# Case Study: A Nanobody Against an IrrE N-terminal-like Domain

The target is the IrrE N-terminal-like domain-containing protein from Corynebacterium.

Target sequence: MKGFYHHPSRTISLRNNLSERQLRSTLAHELGHAMRGDVPTSGVFAEHIERRADEFAARLLISPIEYRLAESLHDGHIGAIAYELGVTVRLVEVWRDMHDRITA

Starting nanobody, numbered sequentially along the chain: QVQLQESGGGLVQPGGSLRLSCAASGLTSSIIVMGWFRQAPGKEREFVAMISRYRDFTDYADSVKGRFTISRDNGKNTVYLQMDSLKPEDTAVYYCAAVVLSVPSPDVIIATFSWGQGTQVTVSS

The predicted pose of the binder on its target:
């Protein structure tokens, strides 16, 4: 278990068995839930809530300026970008999806 | 420990404006996010707005987008909520919040909320 968010207390706890990139990304994601007061739920609403938490994490940890530099430096290679930014590949994917409208 | 002090609440007519302030003191270096929540009678506290301390990132509840603006005093631990086009449904106690990180051991990172005492905003026709 990477970490958890306890809604009644609005507390986030993380375990140290994660890489630094995983810790940072997991904390940001769980903070997204904590800000909105998310509770465990299922079905279509669960997907929306998780997407919103992912987008919050990406916006918190990745700046547009830092992303543009990392993308240029690493020629678009997602693993190298994630390493450079200090986040998971998942969060780089989320960041890209949020900004795809510019390129579409 | 982090202490939060809100100010700026009051009574206003629909369509009016108020500006809330929240000053943080104490161990403020551990704050990563500040923001505003509100609570109407019989309801849970709900998110209103947040601003990250170290990045250009703000976020708002859908119900207040375009009407409320969160800002901060650069270099100080004060945040503001400019509330325009107020509606009766905005009536609530508004709480300042700060998300505080602690590292009680090398294996554990904890994030918790620190809360102000709240300031009443009443929008009445």
């Amino acid at each position: 278990m990477k970490g958890f968010y306890h809604h009644p207390s609005r507390t986030i706890s993380l375990r140290n068995n994660l890489s630094e990139r995983q810790l940072r990304s997991t904390l940001a994601h769980e903070l997204g839930h904590a800000m909105r007061g998310d509770v465990p739920t299922s079905g279509v609403f669960a997907e929306h809530i998780e997407r919103r938490a992912d987008e919050f994490a990406a916006r918190l940890l990745i700046s547009p300026i830092e992303y543009r530099l990392a993308e240029s430096l690493h020629d678009g290679h997602i693993g190298a970008i994630a390493y450079e930014l200090g986040v998971t590949v998942r969060l780089v994917e989320v960041w890209r999806d949020m900004h795809d409208r510019i390129t579409a | 420990q982090v202490q939060l002090q809100e100010s700026g609440g009051g009574l206003v007519q629909p369509g009016g404006s108020l500006r809330l302030s929240c000053a943080a003191s104490g161990l403020t270096s551990s704050i990563i996010v500040m923001g505003w929540f509100r609570q109407a009678p019989g309801k849970e506290r709900e998110f209103v707005a947040m601003i990250s301390r170290y990045r250009d990132f703000t976020d708002y509840a859908d119900s207040v987008k375009g009407r409320f603006t969160i800002s901060r005093d650069n270099g100080k631990n004060t945040v503001y909520l400019q509330m325009d086009s107020l509606k009766p449904e905005d009536t609530a106690v508004y709480y300042c919040a700060a998300v505080v990180l602690s590292v009680p051991s090398p294996d554990v990172i904890i994030a918790t909320f620190s809360w102000g005492q709240g300031t009443q905003v009443t929008v009445s026709s």

Every structure and every binding effect described here, however plausible, is a computed prediction and not a measurement.

## 1. I32G + F57Y

This mutant, which changes I32 in CDR1 to glycine and F57 in CDR2 to tyrosine, is expected to be a weaker binder than the starting design, which remains the template. In the template, I32 makes only slight contact with the target's L31, while F57 lies against F56, R59 and L60 on a target helix. The model places neither G32 nor Y57 reliably, so their new contacts are unknown. Glycine removes a greasy side chain and tyrosine adds a polar hydroxyl to the ring; either could plausibly hurt on a largely nonpolar surface, and the pair cannot be separated.

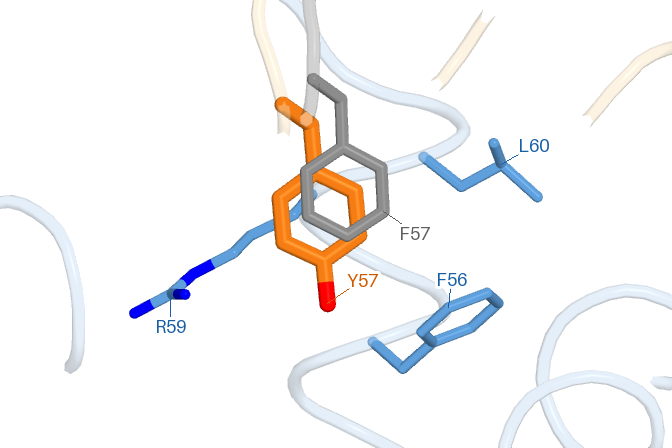
F57Y in CDR2, with the old side chain in gray, the new one in orange and the target's F56, R59 and L60 in blue. In every panel, a dashed line is a polar contact in that particular model; only those that persist from model to model count as bonds in the text.

## 2. S52P + R55S

Both changes fall in CDR2, and together they are predicted to strengthen binding, so this mutant becomes the template. The result is surprising from the contacts alone. R55 hydrogen-bonds to the backbone of the target's L60 and forms a salt bridge with its E66; S55 does neither and only grazes L60. P52 touches L60 as lightly as S52 did. Elsewhere, the binder's D59 now also rests against F56, and I110 reaches S13. These small gains do not clearly account for the improvement, and the two changes are not tested apart.

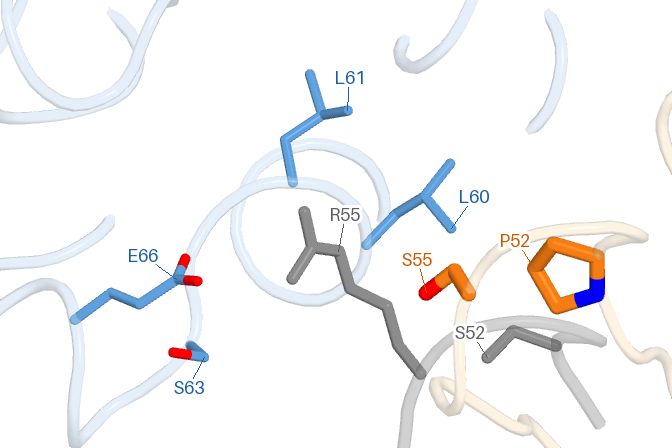
S52P and R55S in CDR2, near the target's L60, L61, S63 and E66.

## 3. D107L + I110Q

This mutant, with two changes in CDR3, scores above the template and replaces it. Position 107 pairs backbone to backbone with the target's N16, and that hydrogen bond is the same with leucine as with aspartate. At position 110, isoleucine lies against T11 and S13 on a target strand. Glutamine keeps both contacts and adds a hydrogen bond to S13. A polar amide probably suits these two hydroxyl-bearing residues better than a purely greasy side chain does, though the share owed to D107L remains unknown.

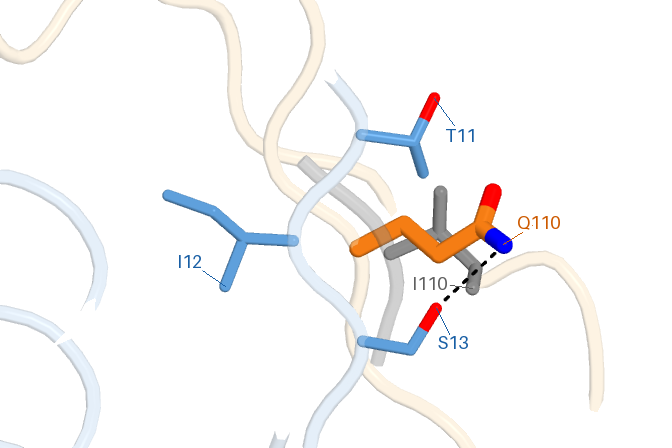
I110Q in CDR3, beside the target's T11, I12 and S13.

## 4. F113G

Changing F113 in CDR3 to glycine is predicted to weaken binding severely, and the template stays as it was. F113 sits where a target strand meets a helix, touching R10 on the former and A34 and M35 on the latter. The model finds no dependable placement for G113. As this is a single change, the loss can be assigned to position 113: glycine has no side chain to fill the space the phenyl ring occupies, which is the likely reason for the drop.

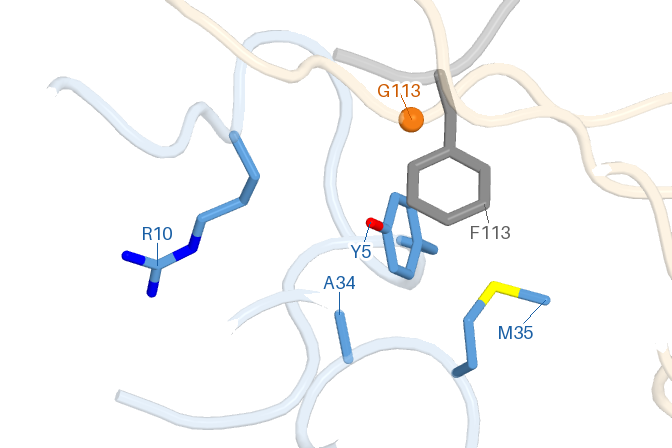
F113G in CDR3, with the target's Y5, R10, A34 and M35.

## 5. L107G + A111L

With both changes in CDR3, this mutant scores far below the template, which is retained. G107 still makes the backbone pairing with N16 that L107 made. L111 keeps A111's backbone pairing with I12 and its side-chain contact there, and also reaches L27 on a helix. The added contact does not pay off. Other parts of the interface slip: D59 loses its salt bridge with R59, P106 its backbone hydrogen bond to N16, and I109 its contact with L14. The larger side chain at 111 may crowd the loop, but L107G could also contribute.

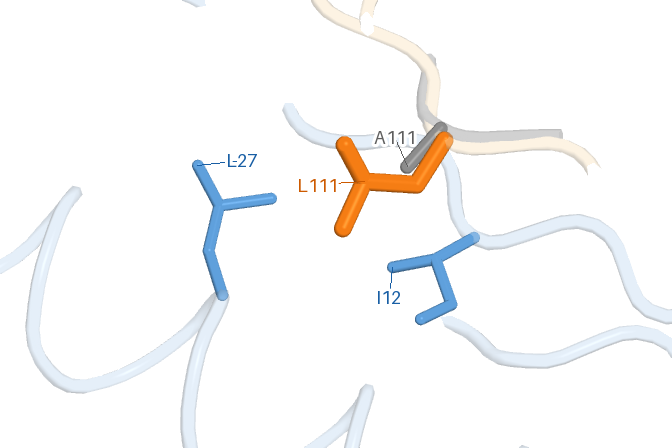
A111L in CDR3, with the target's I12 and L27.

## 6. I109Q + A111M

This CDR3 mutant is expected to be a much weaker binder, and the template does not change. I109 pairs through its backbone with L14, while its side chain touches L14, N16 and L23. Q109 loses the backbone pairing and keeps only L23. M111 holds the backbone pairing with I12, but its longer side chain turns to L27 and L31 instead of I12. A polar amide is probably a poor match for the leucines around position 109, although the bulkier residue at 111 may share the blame.

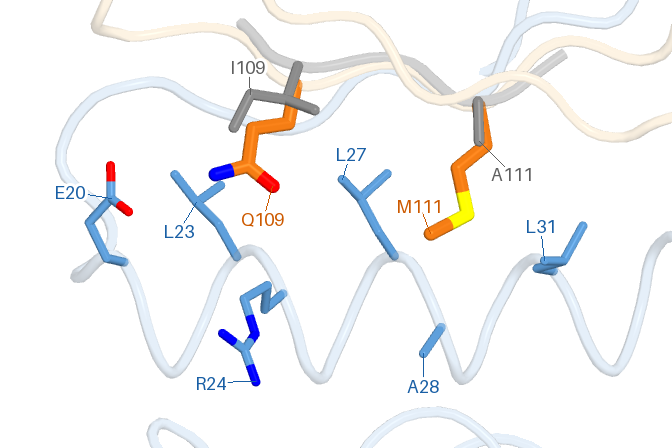
I109Q and A111M, with the old binder laid onto the new pose, near the target's E20, L23, R24, L27, A28 and L31.

## 7. V108I + F113L

Again both changes lie in CDR3, and again the mutant scores far below the template, which carries on. V108 makes only slight contact with the target's L14 and N16, whereas F113 is in firm contact with R10, A34 and M35. Neither I108 nor L113 is placed reliably by the model. Leucine is greasy but lacks the flat aromatic ring of phenylalanine, so hydrophobicity alone may not be enough at 113. V108I is a modest enlargement at a lightly used position, yet its part in the loss cannot be excluded.

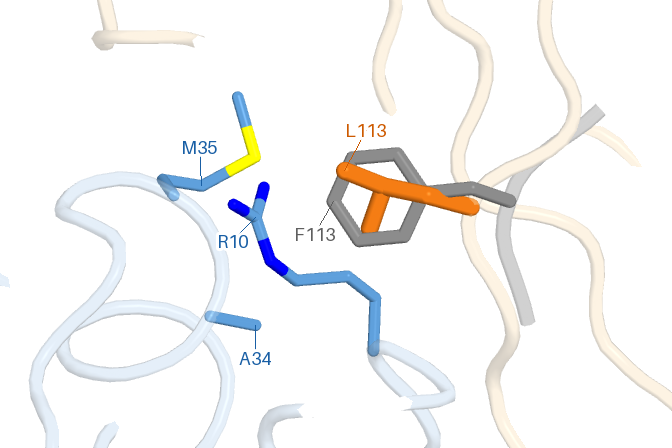
F113L in CDR3, with the target's R10, A34 and M35.

## 8. I32E + F57L

The mutant that combines a CDR1 change, I32E, with a CDR2 change, F57L, is predicted to weaken binding greatly, so the template holds. In this template I32 lies against both L27 and L31, a fuller contact than in the starting design, and F57 still covers F56, R59 and L60. Both replacements lack a dependable placement. Setting a negative charge against two leucines is a likely cost. Leucine in place of the phenyl ring at 57 may add to it, but the mutant does not show how much.

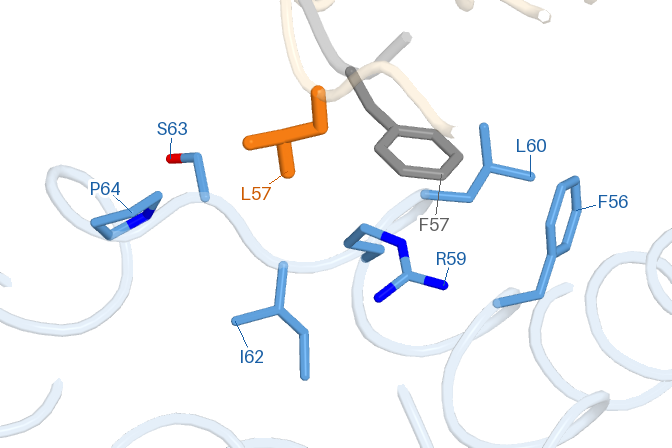
F57L in CDR2, with the target's F56, R59, L60, I62, S63 and P64.

## 9. F113P

Proline at position 113 of CDR3 makes for a far weaker predicted binder, and the template is kept. Of F113's three partners, P113 retains only R10, losing A34 and M35. The disturbance extends to the binder's framework: F37 no longer meets M35 and F47 no longer meets R36, while D59 in CDR2 gives up its salt bridge with R59. A new backbone hydrogen bond from R45 to R10 does not compensate. Proline's small, nonaromatic ring probably cannot cover the surface that phenylalanine does.

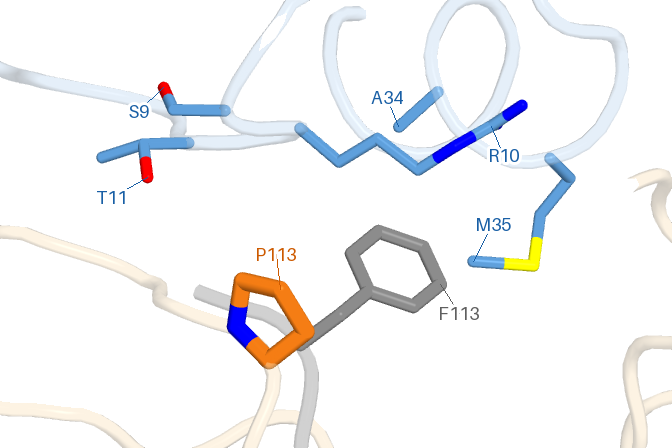
F113P in CDR3, with the target's S9, R10, T11, A34 and M35.

## 10. D59K + A111L

This mutant reverses a charge in CDR2 and enlarges a side chain in CDR3. It scores far below the template, which stands. D59 forms salt bridges with two target arginines, R36 and R59, and also rests against F56; A111 pairs with I12 through its backbone and touches its side chain. Neither K59 nor L111 is placed with any certainty. Lysine would bring a positive charge to two positive arginines, so repulsion is a reasonable explanation, though A111L may contribute as well.

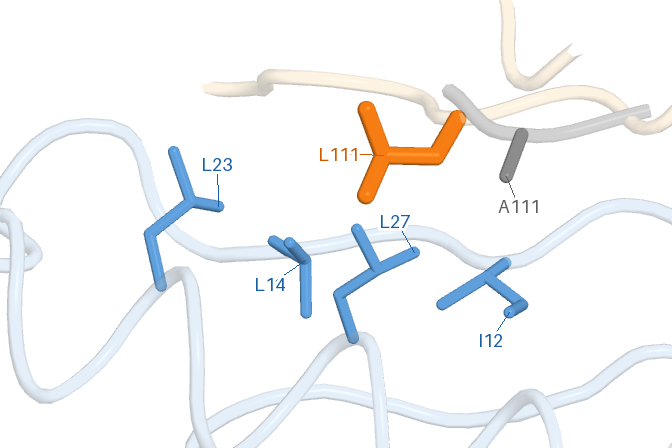
A111L in CDR3, with the target's I12, L14, L23 and L27.

## 11. I32V + L101F

Here a slight trimming in CDR1 is joined to an enlargement in CDR3, and the mutant is expected to bind much more weakly; the template survives. I32 touches L27 and L31, but V32 makes no lasting contact with the target. L101 only skims L27, while F101 settles firmly against it. The new aromatic contact therefore fails to offset whatever is lost. Valine is shorter than isoleucine and may not reach the two leucines, but the larger ring at 101 could equally be at fault.

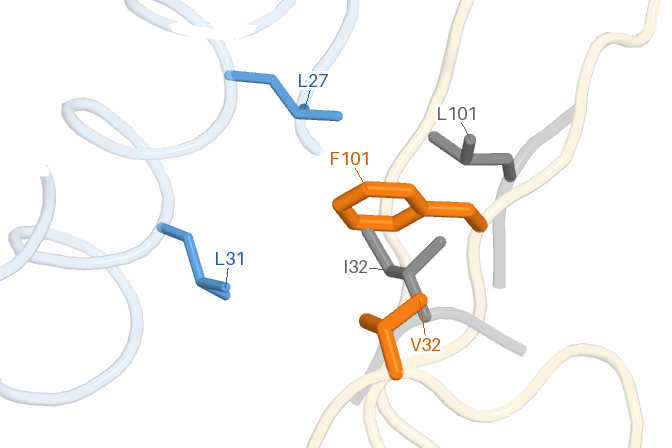
I32V and L101F, with the target's L27 and L31.

## 12. F57A + A111V

Shrinking F57 in CDR2 while enlarging A111 in CDR3 is predicted to weaken binding by a wide margin, leaving the template in place. A57 touches only R59, so contact with F56 and L60 disappears. V111 keeps the backbone pairing and side-chain contact with I12 and adds L27, while I109 loses its contact with L14. Alanine is probably too small to cover the patch that F57 fills. Even so, the change at 111 prevents a clean verdict on either position.

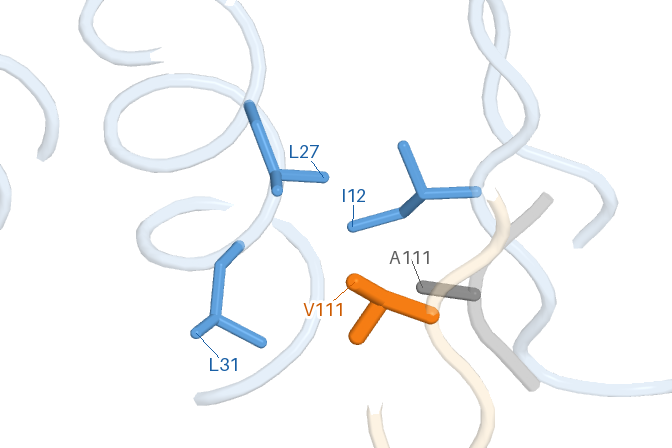
A111V in CDR3, with the target's I12, L27 and L31.

## 13. V103P

This single change in CDR3 is predicted to strengthen binding, and the mutant becomes the template. V103 only brushes the target's N16, and P103 has no steady contact at all, so the benefit does not come from direct touch. Around it the loop's contacts shift: S105 takes over from P106 the backbone hydrogen bond to N16, and V108 meets S13, while the side-chain contacts of I109 with L14 and A111 with I12 disappear. Proline restricts the backbone and may steady the loop, but the contacts do not prove it.

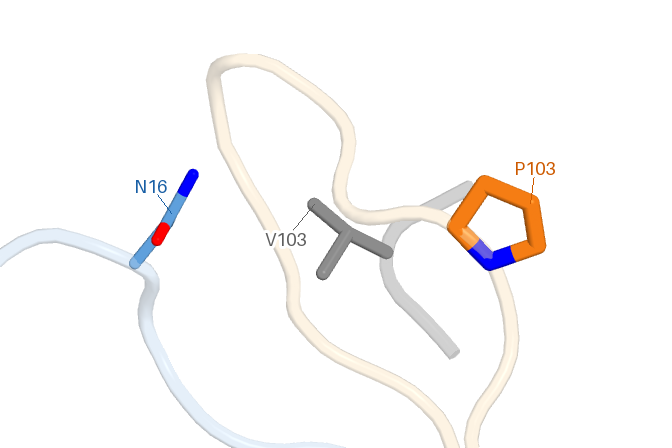
V103P in CDR3, near the target's N16.

## 14. F57E + S105G

With F57E in CDR2 and S105G in CDR3, the mutant scores far below the new template, which remains. E57 touches only L60, losing F56 and R59; despite its negative charge, it gains no salt bridge with R59 in the model. G105 keeps the backbone hydrogen bond to N16 that S105 makes. A charged side chain is likely a poor substitute for an aromatic ring beside F56 and L60, though glycine's added flexibility at 105 might also matter.

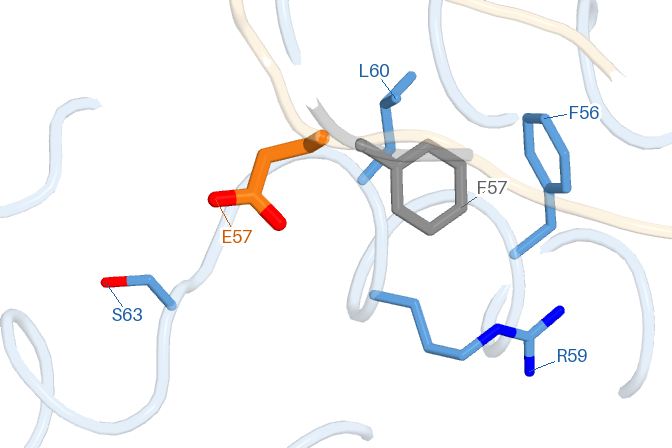
F57E in CDR2, with the target's F56, R59, L60 and S63.

## 15. F57P + S105A

This pairing of a CDR2 change with a CDR3 change is also expected to be a far weaker binder, and the template is unchanged. P57 touches L60 alone, where F57 also covers F56 and R59. A105 preserves the backbone hydrogen bond to N16, and P106 gains one to the same residue. The N16 side of the interface thus looks intact, which makes the lost aromatic surface at 57 the more likely weakness, though not a proven one.

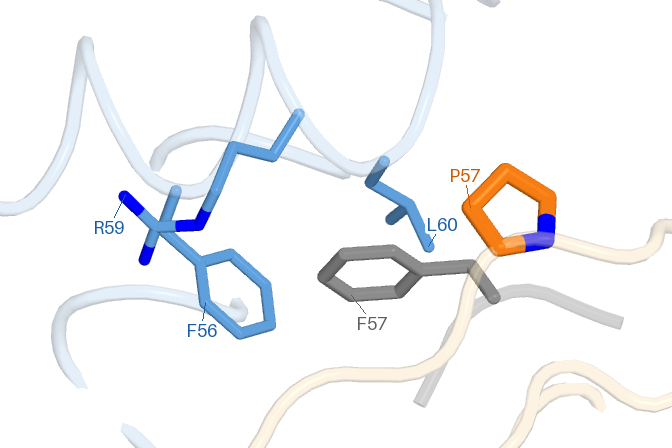
F57P in CDR2, with the target's F56, R59 and L60.

## 16. F57L + V99D

The mutant with F57L in CDR2 and V99D in CDR3 is predicted to weaken binding heavily, so the template stays. F57 makes its usual contact with F56, R59 and L60, and V99 lies against L31. The model gives no trustworthy placement for either L57 or D99. A negative charge facing a leucine is an evident mismatch and may explain much of the loss, but the accompanying F57L keeps the two effects entangled.

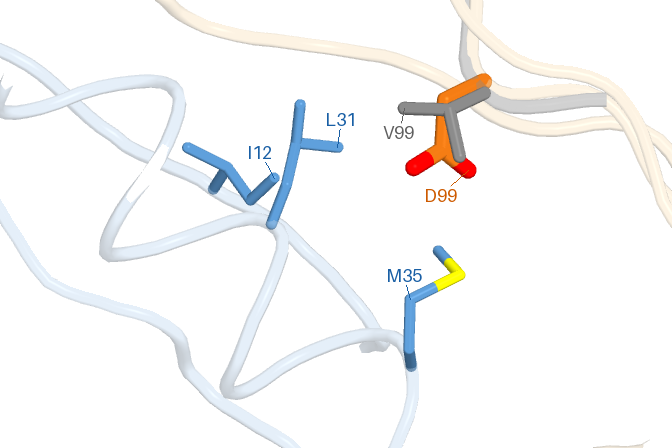
V99D in CDR3, laid onto the earlier design's pose, with the target's I12, L31 and M35.

## The final design

The best design is the mutant from section 13, which carries S52P, R55S, V103P, D107L and I110Q. It is predicted to bind far more strongly than the starting nanobody.

Final nanobody sequence: QVQLQESGGGLVQPGGSLRLSCAASGLTSSIIVMGWFRQAPGKEREFVAMIPRYSDFTDYADSVKGRFTISRDNGKNTVYLQMDSLKPEDTAVYYCAAVVLSPPSPLVIQATFSWGQGTQVTVSS

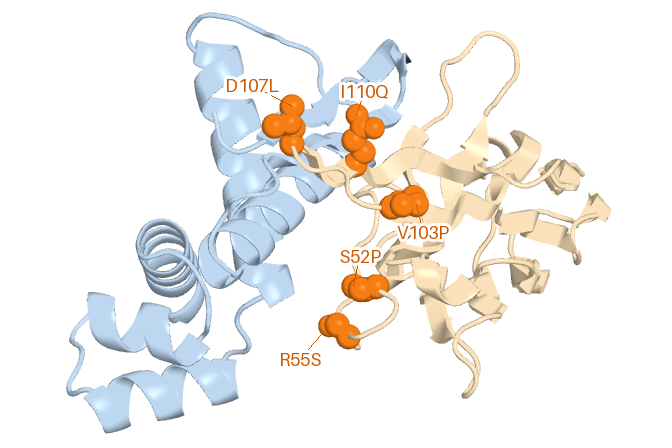
The whole final complex, with the target in pale blue, the binder in pale orange and the side chains that differ from the start shown as orange spheres.

## What this target wants from a binder

The predictions favor a large aromatic side chain at position 113, facing the target's R10, A34 and M35. Glycine and proline each fail there on their own, and leucine fails in company. Phenylalanine also looks best at 57, against F56, R59 and L60: tyrosine, leucine, alanine, glutamate and proline all accompany losses, though always beside a second change.

Near the helix leucines L27 and L31, the predictions favor greasy residues, isoleucine at 32 and valine at 99, and advise against acids. Isoleucine also seems to suit 109, by L14 and L23. A negative charge at 59 matches R36 and R59, and lysine is best avoided. These four readings all rest on paired changes.

Along the strand, glutamine at 110 appears to suit T11 and S13. At 111, small alanine looks safest, since leucine, methionine and valine all appear in weaker mutants, never alone. The links to N16 from 105 and 107 run through the binder's backbone and persist when those side chains change, so loop shape may matter more there than side-chain identity. Proline at 103 is favored by itself, despite touching nothing steadily.

Finally, extra contacts are no guarantee: larger residues at 101 and 111 gain them in mutants that are predicted to be much weaker, while losing R55's polar links accompanies a predicted improvement.